Mutating a minibinder against a putative quinol monooxygenase

The target is a putative quinol monooxygenase from Anaerotignum, possibly one domain of it: MVVLIAKNTVKEGLQQEFLKLAKEMTVKTRQEKGCISYDLASDQSDAQVFYFIEKYQDEKAVEFHRATEYFRTLVPQIGALRVKPSEVSTCTVVE

The starting binder is a 74-residue minibinder: QRKSFLEKLKEIFRESKSDEEKKKRLRELFKEFTDPSKMPKYYKEGMRFAKESGDPNVEKLVDMFFDIAVENSQ

The two are predicted to dock like this:
């Protein structure tokens, strides 16, 4: 199992635009056979910070996700709403 | 009047002699066609060209462009 934790720091005032696109990504990604879970979370201490918390069966499931139409078309739109590049931790599940 | 995304994509496919040249020209194409809100439109146009051509190398070219777009959006 692979876990991705992607910290997104969104431009002030663009949170609603970000959430619209991020929710579309969430809904579509949850339908992937290799997606175990996909959560969109807001940071309780920073209104500009959101996390994608993603779990996939394996690395091939992650590759499938990144090859989808919606990933390829949503990621540029989401990226334009961030103040800086996303900060992604790629984890192997230990327990 | 500037050439459309699809017109330039077709030129790159027709004229490029190597994958290295294709990648270079696709990076230049991305600099011109960089509006994130238009990426769904460009993807649909490129995939229609791929389907109509029947050539899997057209789909590969479209995939390469969007991999560049994603890379530049990280």
């Amino acid at each position: 199992m692979v876990v991705l934790i992607a910290k997104n720091t969104v431009k002030e005032g663009l949170q609603q635009e970000f959430l619209k696109l991020a929710k579309e990504m969430t809904v579509k990604t949850r339908q992937e056979k290799g997606c175990i879970s996909y959560d969109l979370a807001s940071d309780q201490s920073d209104a500009q910070v959101f996390y994608f918390i993603e779990k996939y069966q394996d690395e091939k499931a992650v590759e499938f996700h990144r090859a989808t139409e919606y990933f390829r078309t949503l990621v540029p739109q989401i990226g334009a709403l961030r103040v800086k590049p996303s900060e992604v931790s790629t984890c192997t599940v230990v327990e | 009047q500037r050439k459309s995304f699809l017109e330039k994509l077709k030129e790159i496919f027709r004229e490029s002699k190597s994958d290295e040249e294709k990648k270079k020209r696709l990076r230049e194409l991305f600099k011109e066609f960089t509006d994130p809100s238009k990426m769904p439109k460009y993807y649909k146009e490129g995939m229609r060209f791929a389907k109509e051509s029947g050539d899997p190398n057209v789909e590969k070219l479209v995939d390469m462009f969007f991999d560049i777009a994603v890379e530049n959006s990280q």

The site centers on the target's helical residues Glu69, Phe71, Arg72, Thr73, Val75, Pro76, Gln77, Gly79 and Ala80, with Glu17 and the loop residues Arg82, Pro85 and Ser86 nearby. The binder faces it with helices 3 and 4. All structures and binding outcomes here are computed, and none has been tested experimentally. Each mutant is made from, and compared with, the parent sequence, meaning the best design so far.

1. Would K22R/V70T be preferred over the parent sequence? Result: No, the parent is predicted to bind far better. Binder position 22, in helix 2, makes no lasting target contact. In helix 4, Thr70 meets the same target residues as Val70: Phe71, Arg72 and Val75. A hydroxyl replacing a methyl in this largely nonpolar patch is the likely cost.

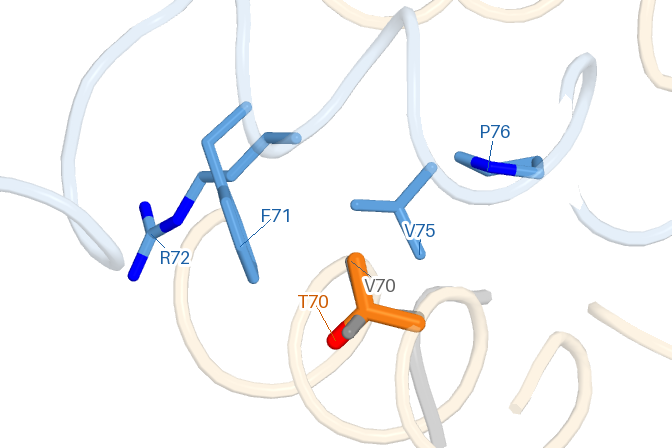
V70T by target Phe71, Arg72, Val75 and Pro76, with the old side chain gray, the new one orange and the target blue. Here and below, any dashes link polar atoms that lie close in one sampled model; only those that persist from model to model count as bonds in the text.

2. Briefly: P36Q/S73V/Q74I and binding? Result: Predicted to impair it severely. In the parent, binder Pro36 rests on target Pro76, Gln77 and Ala80. Binder Ser73 contacts target Val75 and Pro76, with a backbone hydrogen bond to Arg82, while the binder's loop residue Gln74 only grazes the site. The mutant cannot be placed reliably, leaving the cause open.

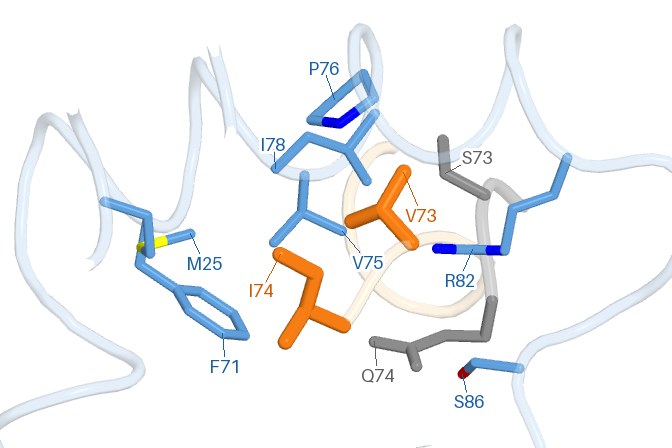
S73V and Q74I overlaid on the parent's pose, near target Phe71, Val75, Pro76 and Arg82.

3. Claim: Y43G/A69L/V70F makes a better binder. Agree or disagree? Result: Disagree; predicted binding is far worse. Glycine removes the binder ring lying against target Glu69 and Thr73 and may loosen helix 3. The other mutations add bulk facing target Phe71, Val75 and Pro76, which could crowd the interface. No dependable pose emerges.

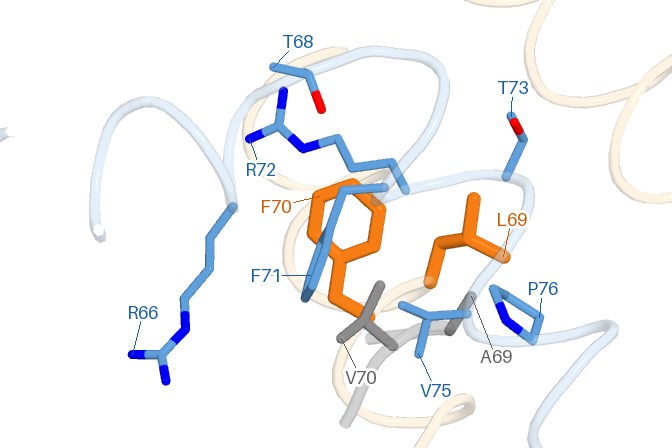
A69L and V70F overlaid on the parent's pose, near target Phe71, Arg72, Val75 and Pro76.

4. Does R25K/D63L weaken the interaction? Result: No, the modeled interaction tightens. Binder position 25, in helix 2, has no regular target contact. In helix 4, Leu63 gives up Asp63's salt bridge to target Arg72 but still lies against it. Leucine plausibly suits the arginine's hydrocarbon stem while binder Asp67 pairs with its charge, though neither mutation is tested alone. This mutant becomes the parent sequence.

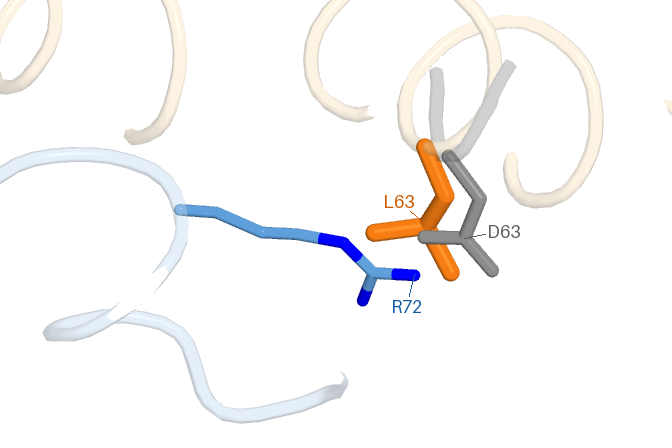
D63L beside target Arg72.

5. Could E20A/K22R/S37K give the binder a tighter hold? Result: No, the predicted hold stays similar, and the parent is kept. Binder positions 20 and 22 lie off the interface. In helix 3, Ser37 brushes target Gln77, and Lys37 also reaches Glu17, but only just. That K22R is tolerated here points to V70T as the first mutant's problem.

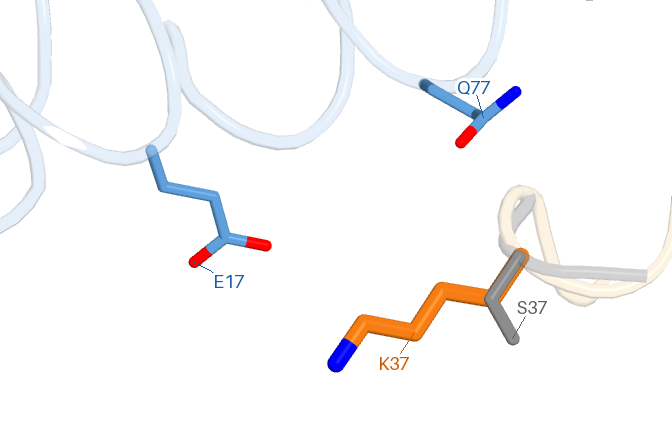
S37K with target Glu17 and Gln77.

6. Would S37K/K38A be preferred over the parent sequence? Result: No; neither is predicted to bind better, so the parent stays. Binder Lys37 again skims target Glu17 and Gln77, and position 38 makes no sustained contact as lysine or alanine. Opposite charges at an exposed rim may add little.

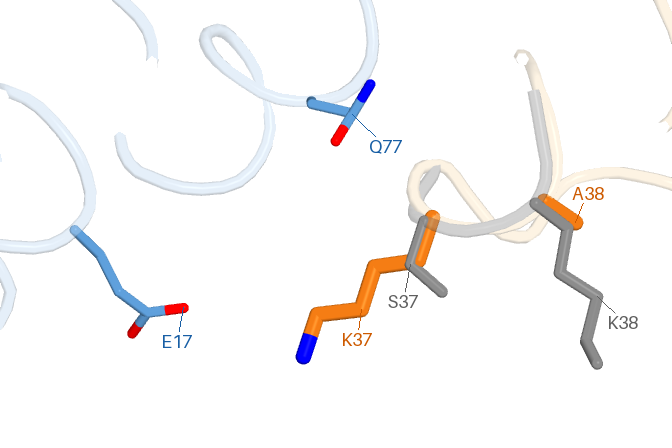
S37K and K38A, with target Glu17 and Gln77.

7. Briefly: D67Q/S73Y and binding? Result: Predicted to impair it greatly. Neutral glutamine cannot make binder Asp67's salt bridge to target Arg72, and tyrosine may be too big for Ser73's place against target Val75 and Pro76. Either could explain why the mutant finds no trustworthy pose.

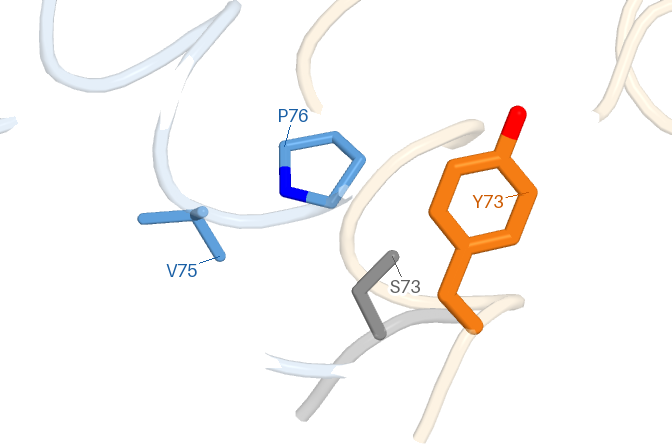
S73Y overlaid on the parent's pose, against target Val75 and Pro76.

8. Claim: A69E/S73Y/Q74Y makes a better binder. Agree or disagree? Result: Disagree; it is expected to bind much worse, and its placement is uncertain. In this parent, binder Ala69 lightly touches target Pro76, and binder Gln74 hydrogen-bonds to target Ser86, backbone to backbone. A charge beside the proline and two large rings at the binder's tip may all fit poorly.

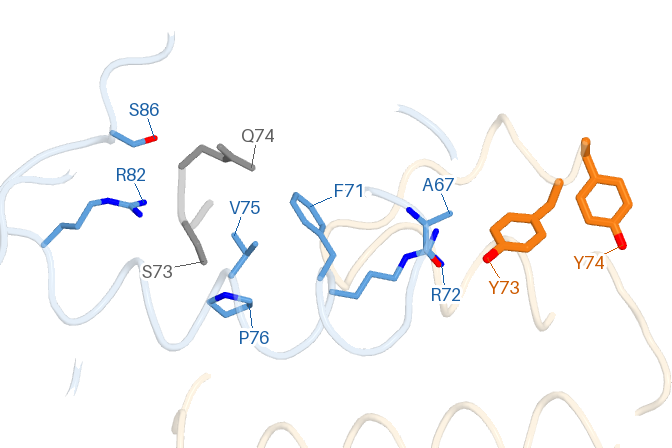
S73Y and Q74Y overlaid on the parent's pose, near target Val75, Pro76, Arg82 and Ser86.

9. Does F66W/D67L/S73K weaken the interaction? Result: Yes, the prediction is much weaker, with no clear binding mode. Tryptophan enlarges the binder ring lying on target Arg72, and leucine removes the salt bridge to that arginine. Lysine replaces the binder's small Ser73 with a long cation near target Arg82. Their effects cannot be separated.

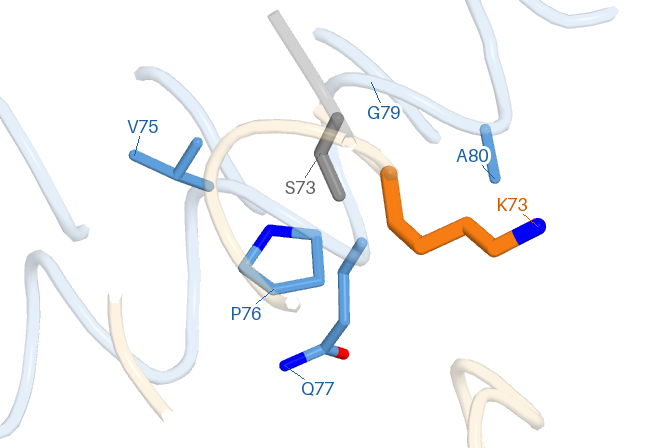
S73K overlaid on the parent's pose, near target Val75, Pro76 and Ala80.

10. Could P40A/Y43H/A69L give the binder a tighter hold? Result: No, a far looser hold is predicted. Binder Pro40 and Tyr43 both cover target Thr73, and smaller replacements probably cover it less well. Leucine also adds bulk near target Pro76. The mutant has no settled pose to check this against.

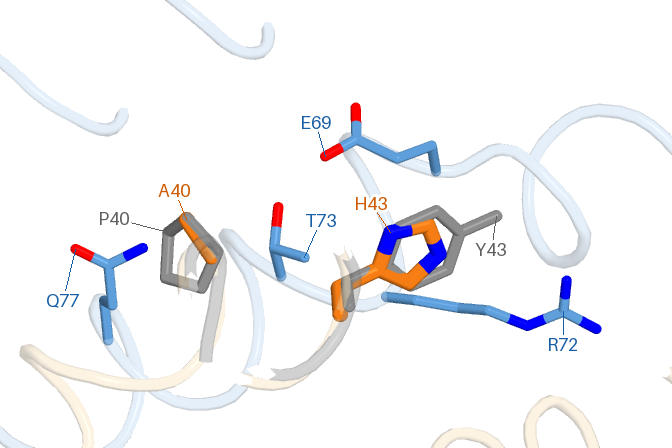
P40A and Y43H near target Glu69, Arg72, Thr73 and Gln77.

11. Would L26A/S37K be preferred over the parent sequence? Result: No, the parent is predicted to bind far better. The pose shifts, binder Met39 loses target Thr73, and Lys37 makes no stable contact. Since S37K was tolerated twice, suspicion falls on L26A. Binder Leu26, in helix 2, has no consistent target contact but may support the fold.

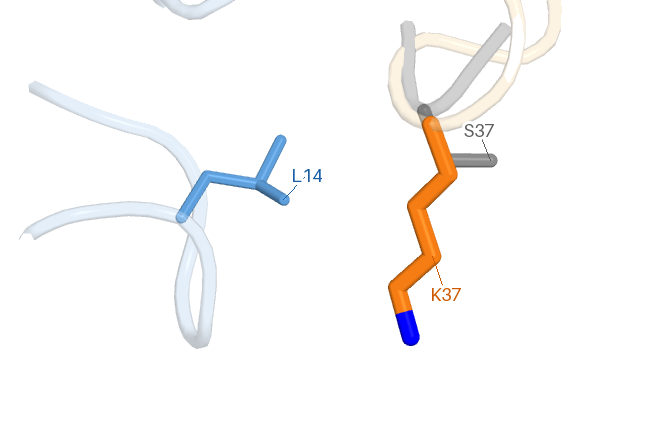
S37K near target Leu14, with the parent overlaid on the mutant's pose.

12. Briefly: G46A/L63D and binding? Result: Predicted to impair it sharply. Binder Asp63 regains its salt bridge to target Arg72, yet binder Pro36 loses target Pro76. This fits a preference for leucine at 63, although the added methyl at binder position 46, off the interface, could also disturb helix 3.

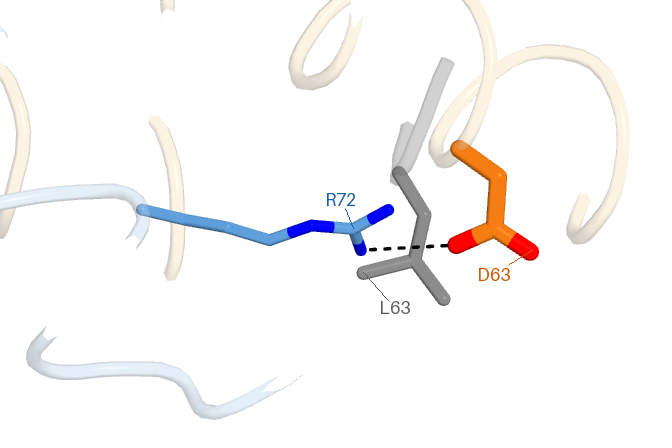
L63D beside target Arg72.

13. Claim: L63K/D67P makes a better binder. Agree or disagree? Result: Disagree; modeled binding is far worse, without a credible pose. Lysine brings a like charge to target Arg72, where binder Leu63 sat. Proline removes binder Asp67's salt bridge and probably distorts helix 4.

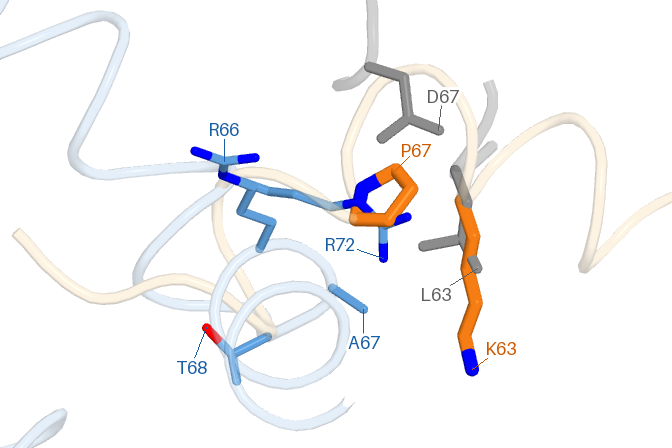
L63K and D67P overlaid on the parent's pose, near target Thr68 and Arg72.

14. Does P36E/L63F weaken the interaction? Result: Yes, it is predicted to weaken greatly. Glutamate puts a charge where binder Pro36 nestles against target Pro76, Gln77 and Ala80. Phenylalanine keeps binder position 63 nonpolar but may be the wrong shape for target Arg72. With the pose unresolved, both remain suspects.

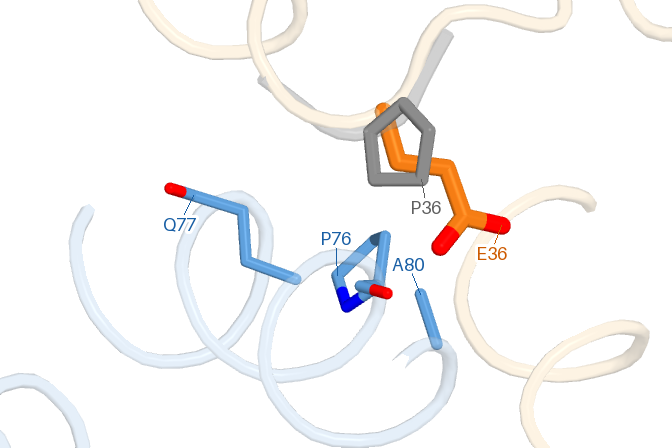
P36E overlaid on the parent's pose, near target Pro76, Gln77 and Ala80.

15. Could M39L/V70Y give the binder a tighter hold? Result: No, the computed hold is much looser and the pose unreliable. Branched leucine may not follow binder Met39's path across target Thr73 and Pro76. Tyrosine, like phenylalanine earlier, may overfill binder Val70's space against target Phe71, Arg72 and Val75.

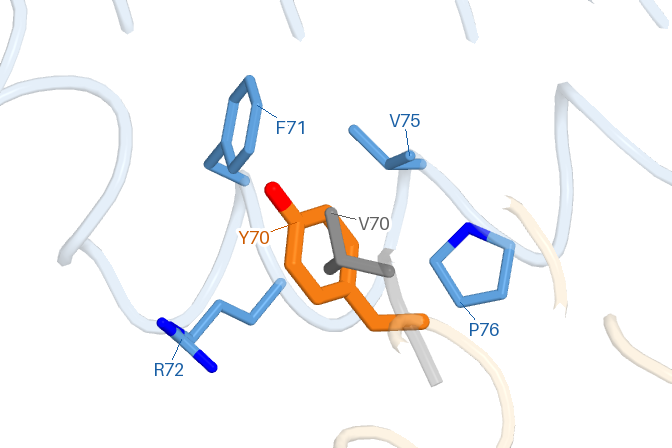
V70Y by target Phe71, Arg72, Val75 and Pro76.

16. Would P36I/Y43F/A69F be preferred over the parent sequence? Result: No, the parent is predicted to bind much better. The binder trades its compact Pro36 for isoleucine, loses Tyr43's hydroxyl near target Glu69 and gains a ring near target Pro76. No convincing pose results, so added hydrophobicity alone seems insufficient.

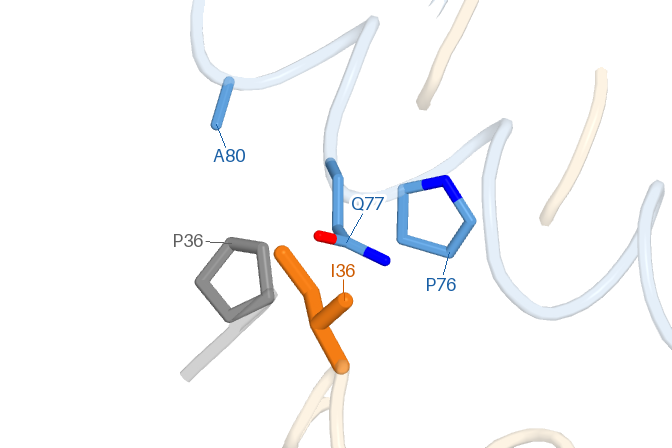
P36I near target Pro76, Gln77 and Ala80.

17. Briefly: R27E/T34P/S37K and binding? Result: Predicted to improve it. Binder positions 27, in helix 2, and 34, in the following loop, make no persistent target contact, and Lys37 just brushes target Glu17 and Gln77. The contacts do not explain the gain. Since earlier S37K mutants gained nothing, the other mutations may be helping, perhaps with proline stiffening the loop. This mutant is carried forward.

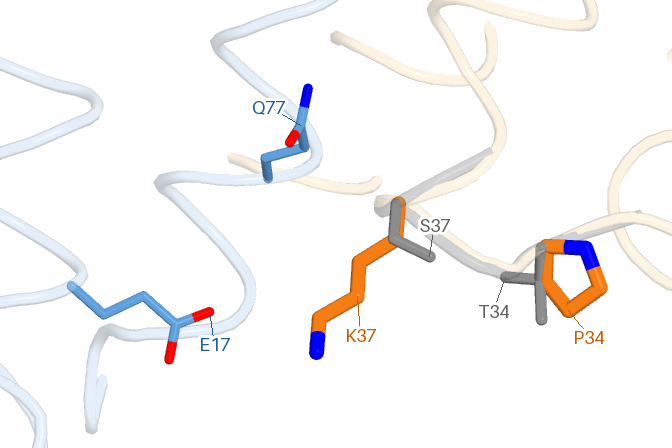
T34P and S37K, with target Glu17 and Gln77.

The best design overall carries R25K/R27E/T34P/S37K/D63L and is predicted to bind far better than the starting binder, with a confidently modeled interface: QRKSFLEKLKEIFRESKSDEEKKKKLEELFKEFPDPKKMPKYYKEGMRFAKESGDPNVEKLVLMFFDIAVENSQ

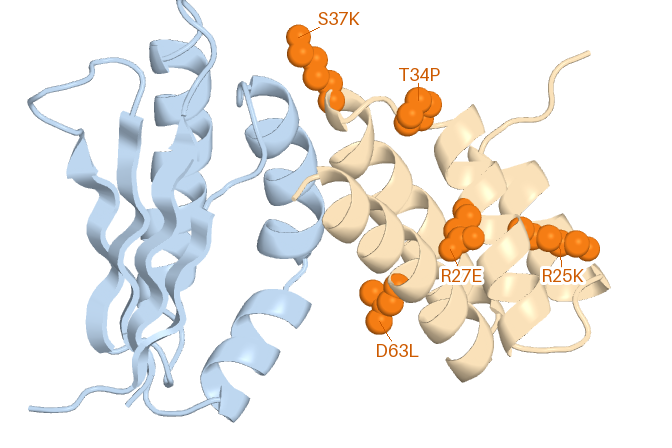
The final complex, with the target pale blue, the binder pale orange and side chains that differ from the start as orange spheres.

What does this target want from a binder? The predictions favor surrounding target Arg72 with nonpolar side chains and one acid: binder Leu63, Phe66 and Val70, with Asp67 making the salt bridge. Val70 also meets target Phe71 and Val75, where a compact, nonpolar side chain appears to fit best. Binder Ser73 stays small against target Val75 and Pro76 and makes a backbone hydrogen bond to Arg82.

On helix 3, the models favor the binder's compact Pro36 and Pro40 and flexible Met39 across target Thr73, Pro76, Gln77 and Ala80, with aromatic Tyr43 against target Glu69, Arg72 and Thr73.

They disfavor mutants that add bulk at binder positions 69, 70 or 73, put a polar group at 70 or a charge at 63, replace Pro36, Tyr43 or Asp67, or trim Leu26. Every mutant combines mutations, so these preferences for individual positions remain inferences.